# Nanobody design against the RQC P-site tRNA stabilizing factor of Listeria monocytogenes

Target sequence: MATTMRLDKYLKVSRLIKRRTVAKEVAEKGRIAVNGVTAKPGTNVKSGDELVIRFGPKIVTAKIERLEENAKKEQATEMYTIIKEERTDESR

Starting nanobody (VHH) sequence: EVQLVESGGGLVQAGGSLRLFCAASGFTSNRYYMAWLRQAPGKRREWVADIGTTGLTDYADSVKDRFTISRDNAKNTVSLQMNSLKPEDTAIYFCARIRFLTLGGSDWDEGDVDYWGQGTQVTVSS

Co-folded model of the target and the binder:
């Protein structure tokens, strides 16, 4: 039984990106892909989706494990698993 | 019960090396960012290095190229190899588990830590 959540809400509740202003900017600037497709803040996400996030010098790939509308801090880290992390050169 | 136990500290001459170890229990350390912080006498605790869930490492400018953070998943330990030690590296070194994945790097602070080790003293003499 699947539920969906807006990408911007997911980022807020999961705290995958610590600062809310940065999370909003990254999503609005098209720096997040959901299952390989560039996403917008209103893009719906679900369990099993793969997020690729370009964030400064890093590219982070995360799998959505589950959705919680009101996750507490401890529950937030359980909403995702980081699959891959890469460092890029910002000069390029 | 979550525990972090540091070891490997001691007295060393300037230019020497030490390896610190952090034994984690009660959780699988590779599901979290793990970090080393240090507190020199009279100073605030400062971030030294961290290692991400996939092995990506990051370092404070003051220790870059001298310190290496690593993780041994089989032993559930995190270690810090410290080479070319200087008197200013003298501090209590703490192992820490990060409560959230932090993608902001430079805005990393103590509020992101949910468990601390007891600390291990490193003293570098001239």
């Amino acid at each position: 039984m699947a539920t969906t959540m807006r990408l911007d809400k997911y980022l807020k509740v999961s705290r995958l990106i610590k600062r809310r202003t940065v999370a909003k900017e990254v999503a609005e600037k098209g720096r997040i892909a959901v299952n390989g497709v560039t996403a917008k803040p209103g893009t719906n996400v679900k369990s099993g989706d793969e997020l690729v996030i370009r964030f400064g010098p890093k590219i982070v790939t995360a799998k959505i494990e589950r959705l919680e509308e009101n996750a507490k801090k401890e529950q937030a880290t359980e909403m995702y698993t980081i699959i891959k992390e890469e460092r890029t050169d910002e000069s390029r | 019960e979550v525990q972090l136990v540091e070891s490997g500290g001691g007295l060393v001459q300037a230019g020497g090396s030490l390896r610190l170890f952090c034994a984690a229990s009660g959780f699988t350390s590779n599901r979290y960012y793990m970090a080393w912080l240090r507190q020199a006498p009279g100073k605030r605790r400062e971030w030294v290095a961290d290692i991400g869930t996939t092995g990506l490492t990051d370092y404070a400018d003051s220790v870059k190229d001298r310190f290496t953070i690593s993780r041994d998943n089989a032993k559930n330990t995190v270690s810090l190899q410290m080479n070319s030690l200087k008197p200013e590296d003298t501090a209590i070194y703490f192992c820490a588990r990060i409560r959230f994945l932090t993608l902001g790097g430079s805005d990393w602070d103590e509020g992101d830590v949910d468990y601390w080790g007891q600390g291990t003293q490193v003293t570098v003499s001239s």

The site on this Listeria factor combined a basic loop (R15 to R19), hydrophobic strand residues (F55, Y80, I82) and a charged stretch around E85 and R87. The starting nanobody laid CDR2 along the charged stretch, while CDR3 covered the loop and much of the hydrophobic surface. Residues are numbered sequentially along each chain, without an antibody numbering scheme. All structures and binding effects here were computed, and none was measured.

Each trial mutated the parent sequence, meaning the best design up to that point.

## Trial 1: T53L

T53L, in CDR2, was predicted to be beneficial and entered the parent sequence. Leucine kept the backbone hydrogen bond to target E85 and added packing against target I82. The larger nonpolar side chain probably covered hydrophobic surface that threonine had left exposed.

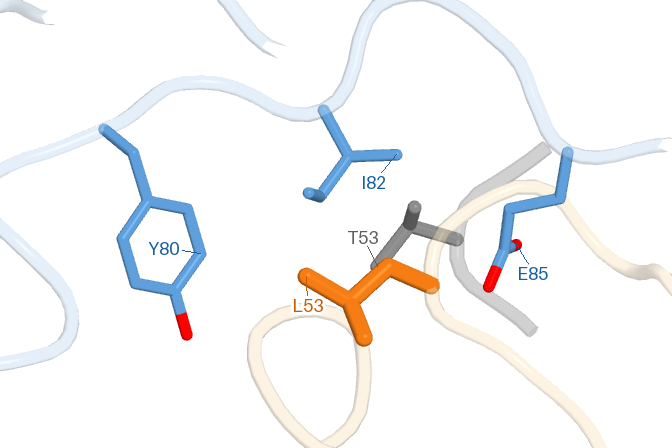
T53L beside target Y80, I82 and E85, with the old side chain in gray, the new one in orange and target residues in blue. Dashes in these pictures mark polar contacts in a single prediction; the description keeps to bonds found in a majority of the models.

## Trial 2: T54L/L101V/T102L

With T54L/L101V/T102L, the modelled interaction got much stronger, and all three mutations were kept. In CDR2, L54 gave up threonine's side-chain hydrogen bond to target E85 but lay along target I82 through E85. In CDR3, V101 touched target L16 and Y80, while L102, replacing a threonine without a stable contact, nestled against target I17, I53, F55 and V60.

The backbones of V101 and L102 also hydrogen-bonded to those of target R15 and L16. Hydrophobic burial and backbone pairing plausibly explained the gain, although no single mutation could be credited.

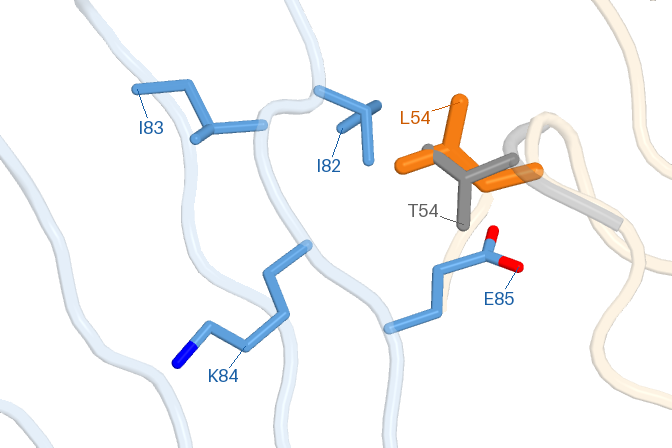
T54L with target I82, I83, K84 and E85.

## Trial 3: R99V

R99V, in CDR3, was predicted to be neutral, so the parent sequence stood. Valine removed a positive charge near target R15 and rested against target K73. Relieving that repulsion apparently mattered little by itself.

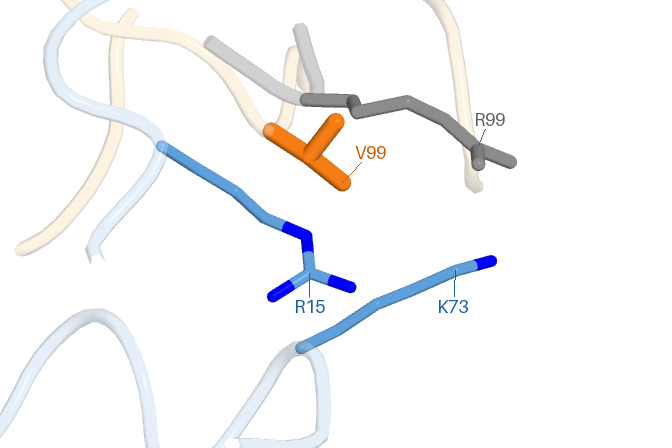
R99V with target R15 and K73.

## Trial 4: Y33S/F100Y

Y33S/F100Y made the nanobody more likely to bind, by the model, and both mutations were carried forward. Y33 in CDR1 had only grazed target K58 and E85, and serine made no lasting contact. Y100 in CDR3 lay against target R15 and K18, as phenylalanine had. These contacts did not explain the gain.

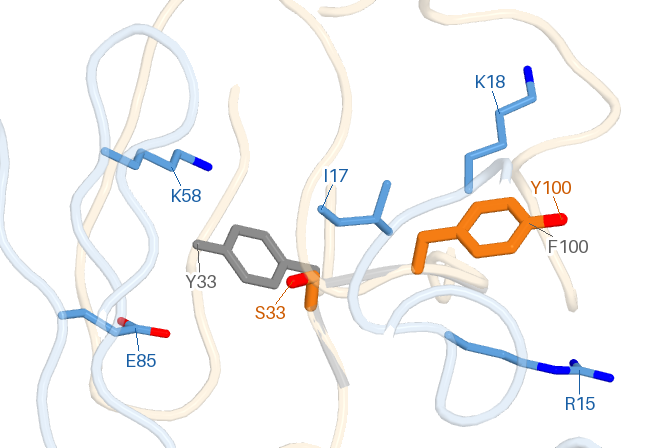
Y33S and F100Y with target R15, I17, K18, K58 and E85.

## Trial 5: D109E

D109E left the modelled interaction about the same and was not adopted. Either acid at this CDR3 position formed a salt bridge with target K18, whose flexible side chain could presumably accommodate both lengths.

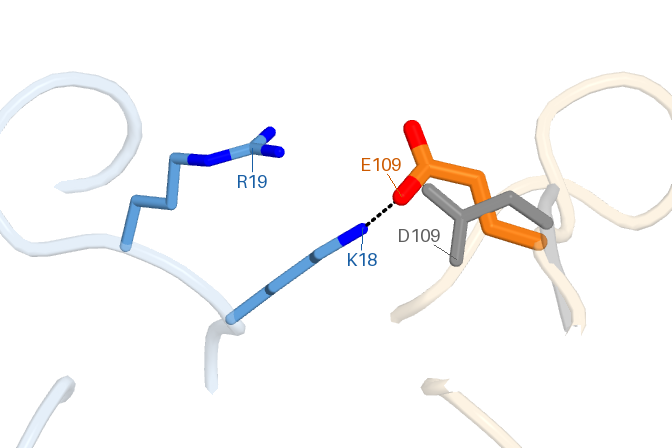
D109E with target K18 and R19.

## Trial 6: L53K

L53K was predicted to be deleterious and was discarded. Lysine kept the backbone bond to target E85, but traded packing on target I82 for packing and a hydrogen bond with target Y80. The new bond probably could not repay the loss of nonpolar cover over I82.

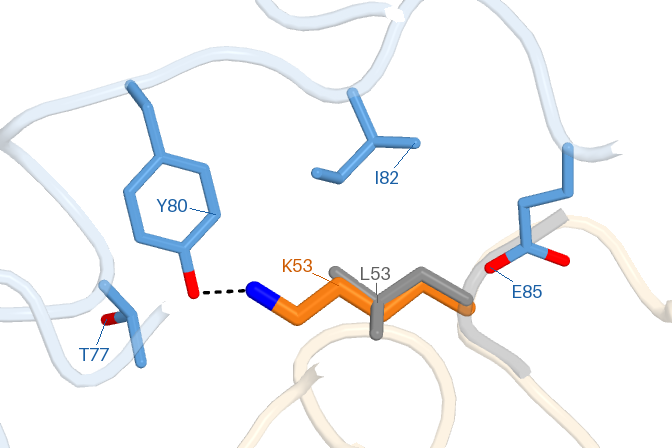
L53K with target T77, Y80, I82 and E85.

## Trial 7: L56H/D112Q

After L56H/D112Q, the nanobody was far less likely to bind, by the model, and the pair was dropped. In the parent sequence, L56 of CDR2 had packed against target K58, E85 and E86, and D112 of CDR3 had formed a salt bridge with target K18. The variant could not be placed reliably, so its contacts were unknown. Losing the aliphatic packing, the charge or both may have been responsible.

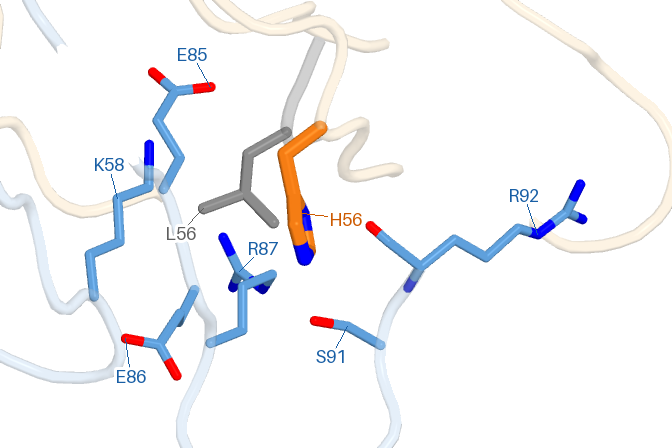
L56H with target K58, E85, E86 and R87.

## Trial 8: T28S/R99V/D109E

The predicted effect of T28S/R99V/D109E was neutral, leaving the parent sequence in place. Neither threonine nor serine at CDR1 position 28 held a target contact. V99 again met target K73 and E109 paired with target K18, much as each had done separately.

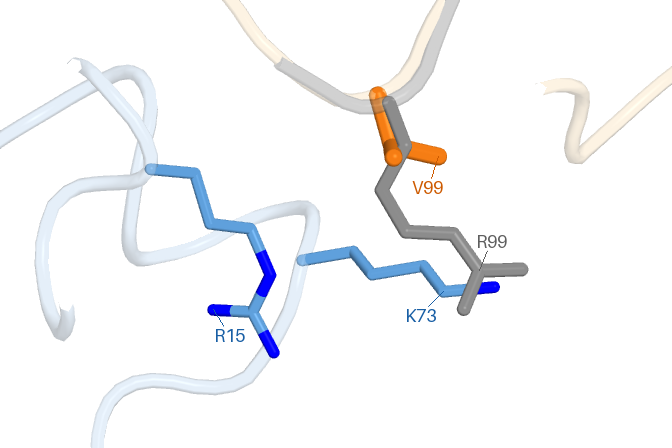
R99V with target R15 and K73.

## Trial 9: V101I

The modelled interaction got weaker with V101I, which was not kept. Isoleucine preserved the backbone bond to target R15 and the packing on target L16 and Y80. Elsewhere, binder R31 lost its hydrogen bond to target T77, and binder Y32 and R97 lost their bonds to target E74. The extra bulk may have shifted the nanobody, but the local contacts did not show a cause.

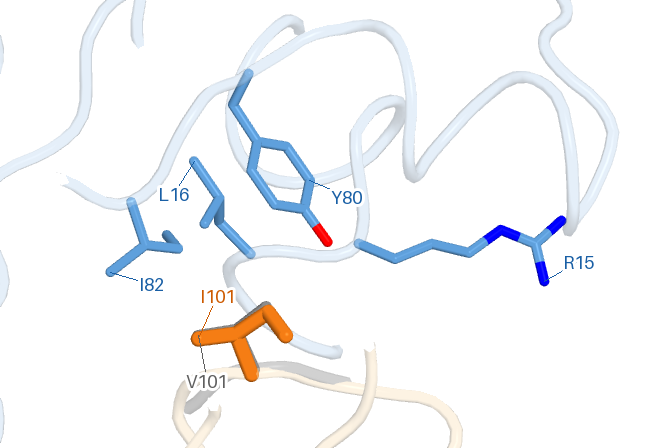
V101I with target R15, L16, Y80 and I82.

## Trial 10: L53I

L53I left binding about as likely, by the model, and leucine stayed. Isoleucine retained both the packing on target I82 and the backbone bond to target E85. Taken with threonine and lysine, it suggested that this position favored a sizeable aliphatic side chain, whatever its branching.

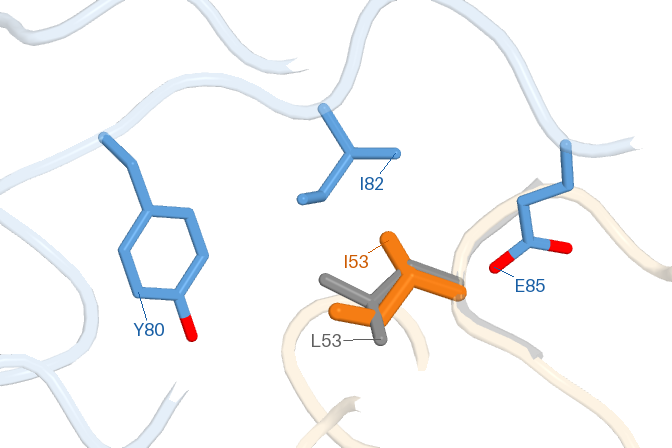
L53I with target Y80, I82 and E85.

## Trial 11: R99Q/L102I/D109E

R99Q/L102I/D109E was predicted to be neutral and was set aside. I102 touched target K58, losing leucine's hydrophobic cluster and its backbone bond to target L16. Meanwhile, Q99 replaced repulsion from target R15 with a hydrogen bond, and E109 paired with target K18 and R19. The polar gains may have offset the lost packing.

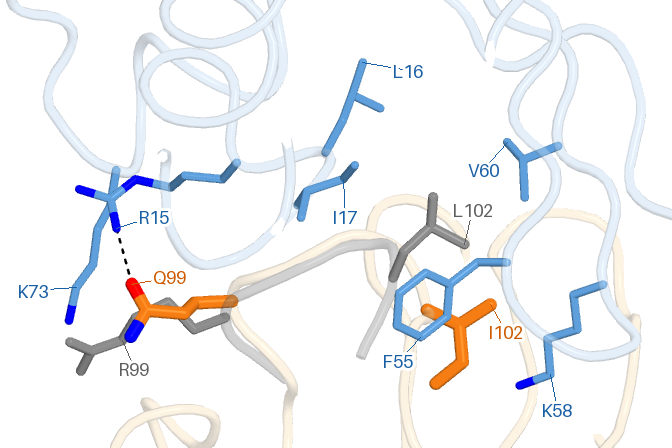
R99Q and L102I with target R15, L16, I17, F55, K58, V60 and K73.

## Trial 12: G55H/Y100W/D109G

With G55H/Y100W/D109G, the modelled interaction was essentially unchanged, and the parent sequence remained. H55 kept glycine's backbone bond to target E85, and W100 lay on target R15 and K18 like tyrosine. G109 lost the salt bridge to target K18, suggesting that this bridge was dispensable or compensated, perhaps by a new one between binder D114 and target K73.

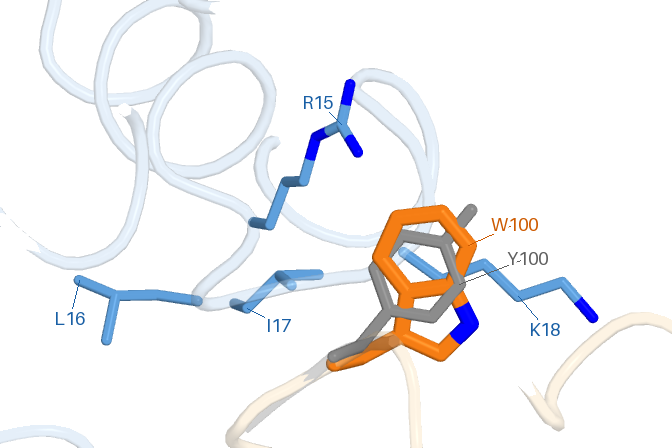
Y100W with target R15, L16, I17 and K18.

## Trial 13: G52Y/L103V

G52Y/L103V was neutral in the prediction and was not retained. In CDR2, tyrosine reached target K58, V60 and E85 and hydrogen-bonded to K58, whereas glycine had hardly met the target. In CDR3, the shorter V103 lost leucine's contact with target K18. The two effects may have cancelled, or both may have been small.

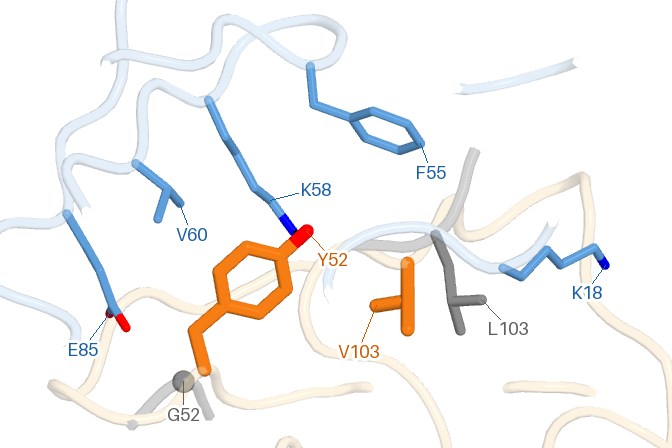
G52Y and L103V with target K18, F55, K58, V60 and E85.

## Trial 14: R99E/D114W

R99E/D114W made binding less likely, by the model, and was rejected. Despite its complementary charge, E99 only brushed target R15 and K73. W114 packed against both, replacing a CDR3 aspartate that had scarcely reached K73, while binder D50 lost its salt bridge to target K58. The bulky ring may have disturbed the fit, but its effect was not isolated.

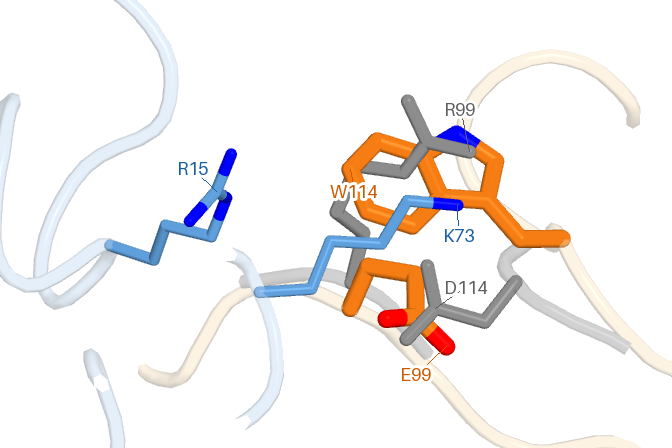
R99E and D114W with target R15 and K73.

## Trial 15: Y32T/L54T/D58W

The modelled interaction held steady with Y32T/L54T/D58W, so the parent sequence was retained. T32 lost tyrosine's hydrogen bond to target E74. T54 regained a side-chain bond to target E85 but packed only on target I82. W58 exchanged a salt bridge with target R87 for packing on target R87 and R92 and a hydrogen bond to the backbone of target E90. These contacts near the target's tail possibly balanced the losses.

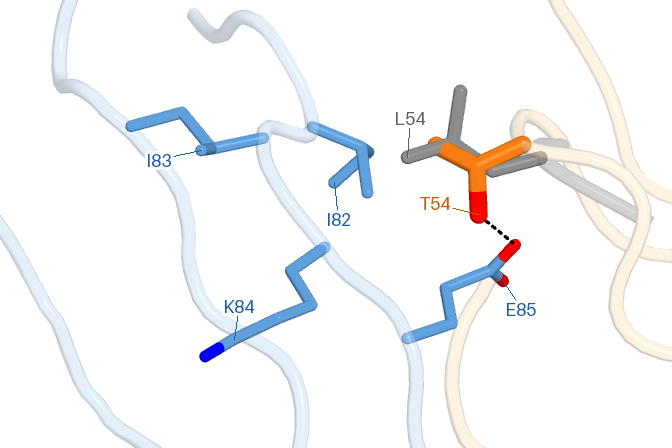
L54T with target I82, I83, K84 and E85.

## Trial 16: Y100Q

Y100Q was predicted to be strongly deleterious, and tyrosine stayed. Its ring had rested against target R15 and K18, whereas the glutamine variant had no dependable binding arrangement. Since phenylalanine, tyrosine and tryptophan were all accommodated, the position probably needed a broad aromatic face against these long cationic side chains.

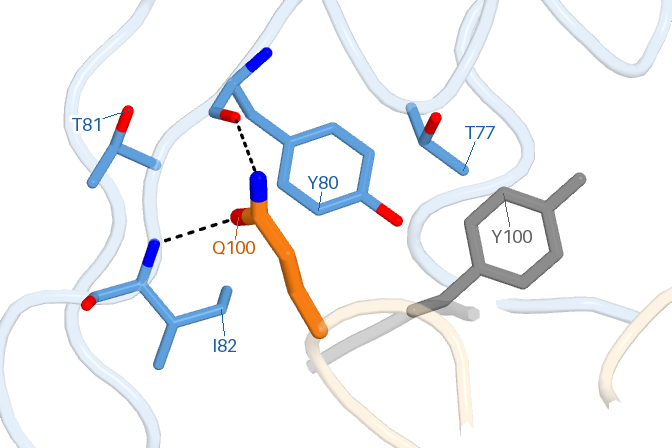
Y100Q, with the old binder laid onto the new pose, beside target T77, Y80, T81 and I82.

## Trial 17: R99V/G104D/D109E

With R99V/G104D/D109E, the modelled interaction got stronger, and all three mutations were kept. V99 met target K73 in place of arginine's unfavorable approach to target R15, and E109 maintained the salt bridge to target K18. D104, like glycine, only skimmed target F55.

R99V and D109E had been neutral earlier, but G104D was never tried alone, and the contacts did not explain the gain. A more negative CDR3 may have suited the target's basic loop.

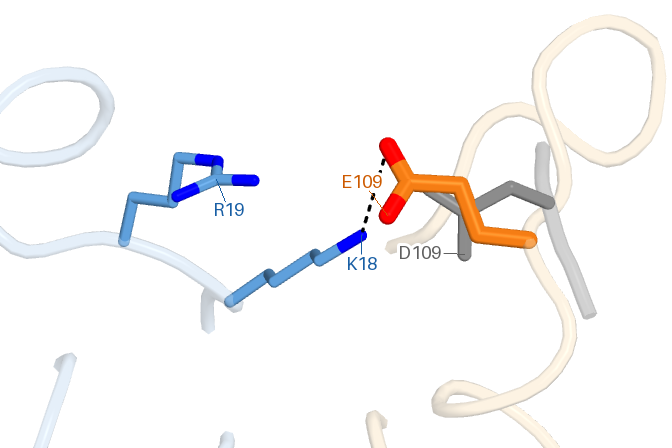
D109E with target K18 and R19.

## The resulting design

The best design came from trial 17 and was far more likely to bind than the starting nanobody, by the model. It carried Y33S/T53L/T54L/R99V/F100Y/L101V/T102L/G104D/D109E.

Final sequence: EVQLVESGGGLVQAGGSLRLFCAASGFTSNRYSMAWLRQAPGKRREWVADIGLLGLTDYADSVKDRFTISRDNAKNTVSLQMNSLKPEDTAIYFCARIVYVLLDGSDWEEGDVDYWGQGTQVTVSS

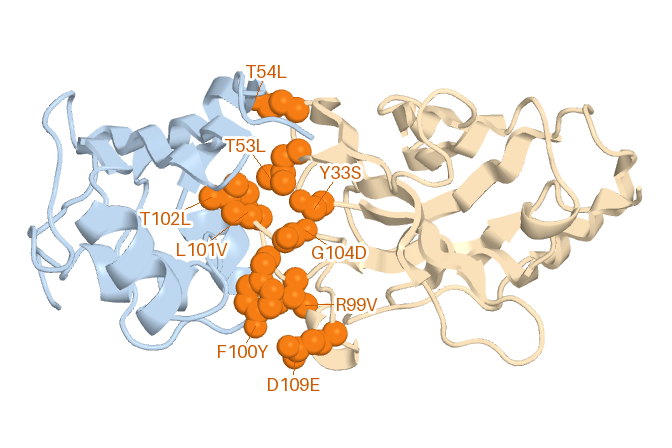
The final complex, with the target in pale blue, the binder in pale orange and side chains that differ from the start as orange spheres.

## What this target wants from a binder

The predictions favored nonpolar packing supported by backbone hydrogen bonds. In CDR2, that meant leucine or isoleucine at 53 over target I82, with the backbone of 53 to 56 bonded to target E85. In CDR3, it meant an aromatic ring at 100 against target R15 and K18, and a compact valine at 101 against target L16 and Y80. Binder L54 and L102 extended the packing, although each was replaced without net predicted loss when other mutations came along.

Around this core, the predictions favored an acidic CDR3 facing the basic loop, with binder E109 and D112 paired to target K18, though the acid at 109 appeared replaceable. They disfavored lysine at binder position 53, isoleucine at 101 and the pair R99E/D114W. The largest predicted losses came from replacing the ring at 100 with glutamine and from changing L56 and D112 together.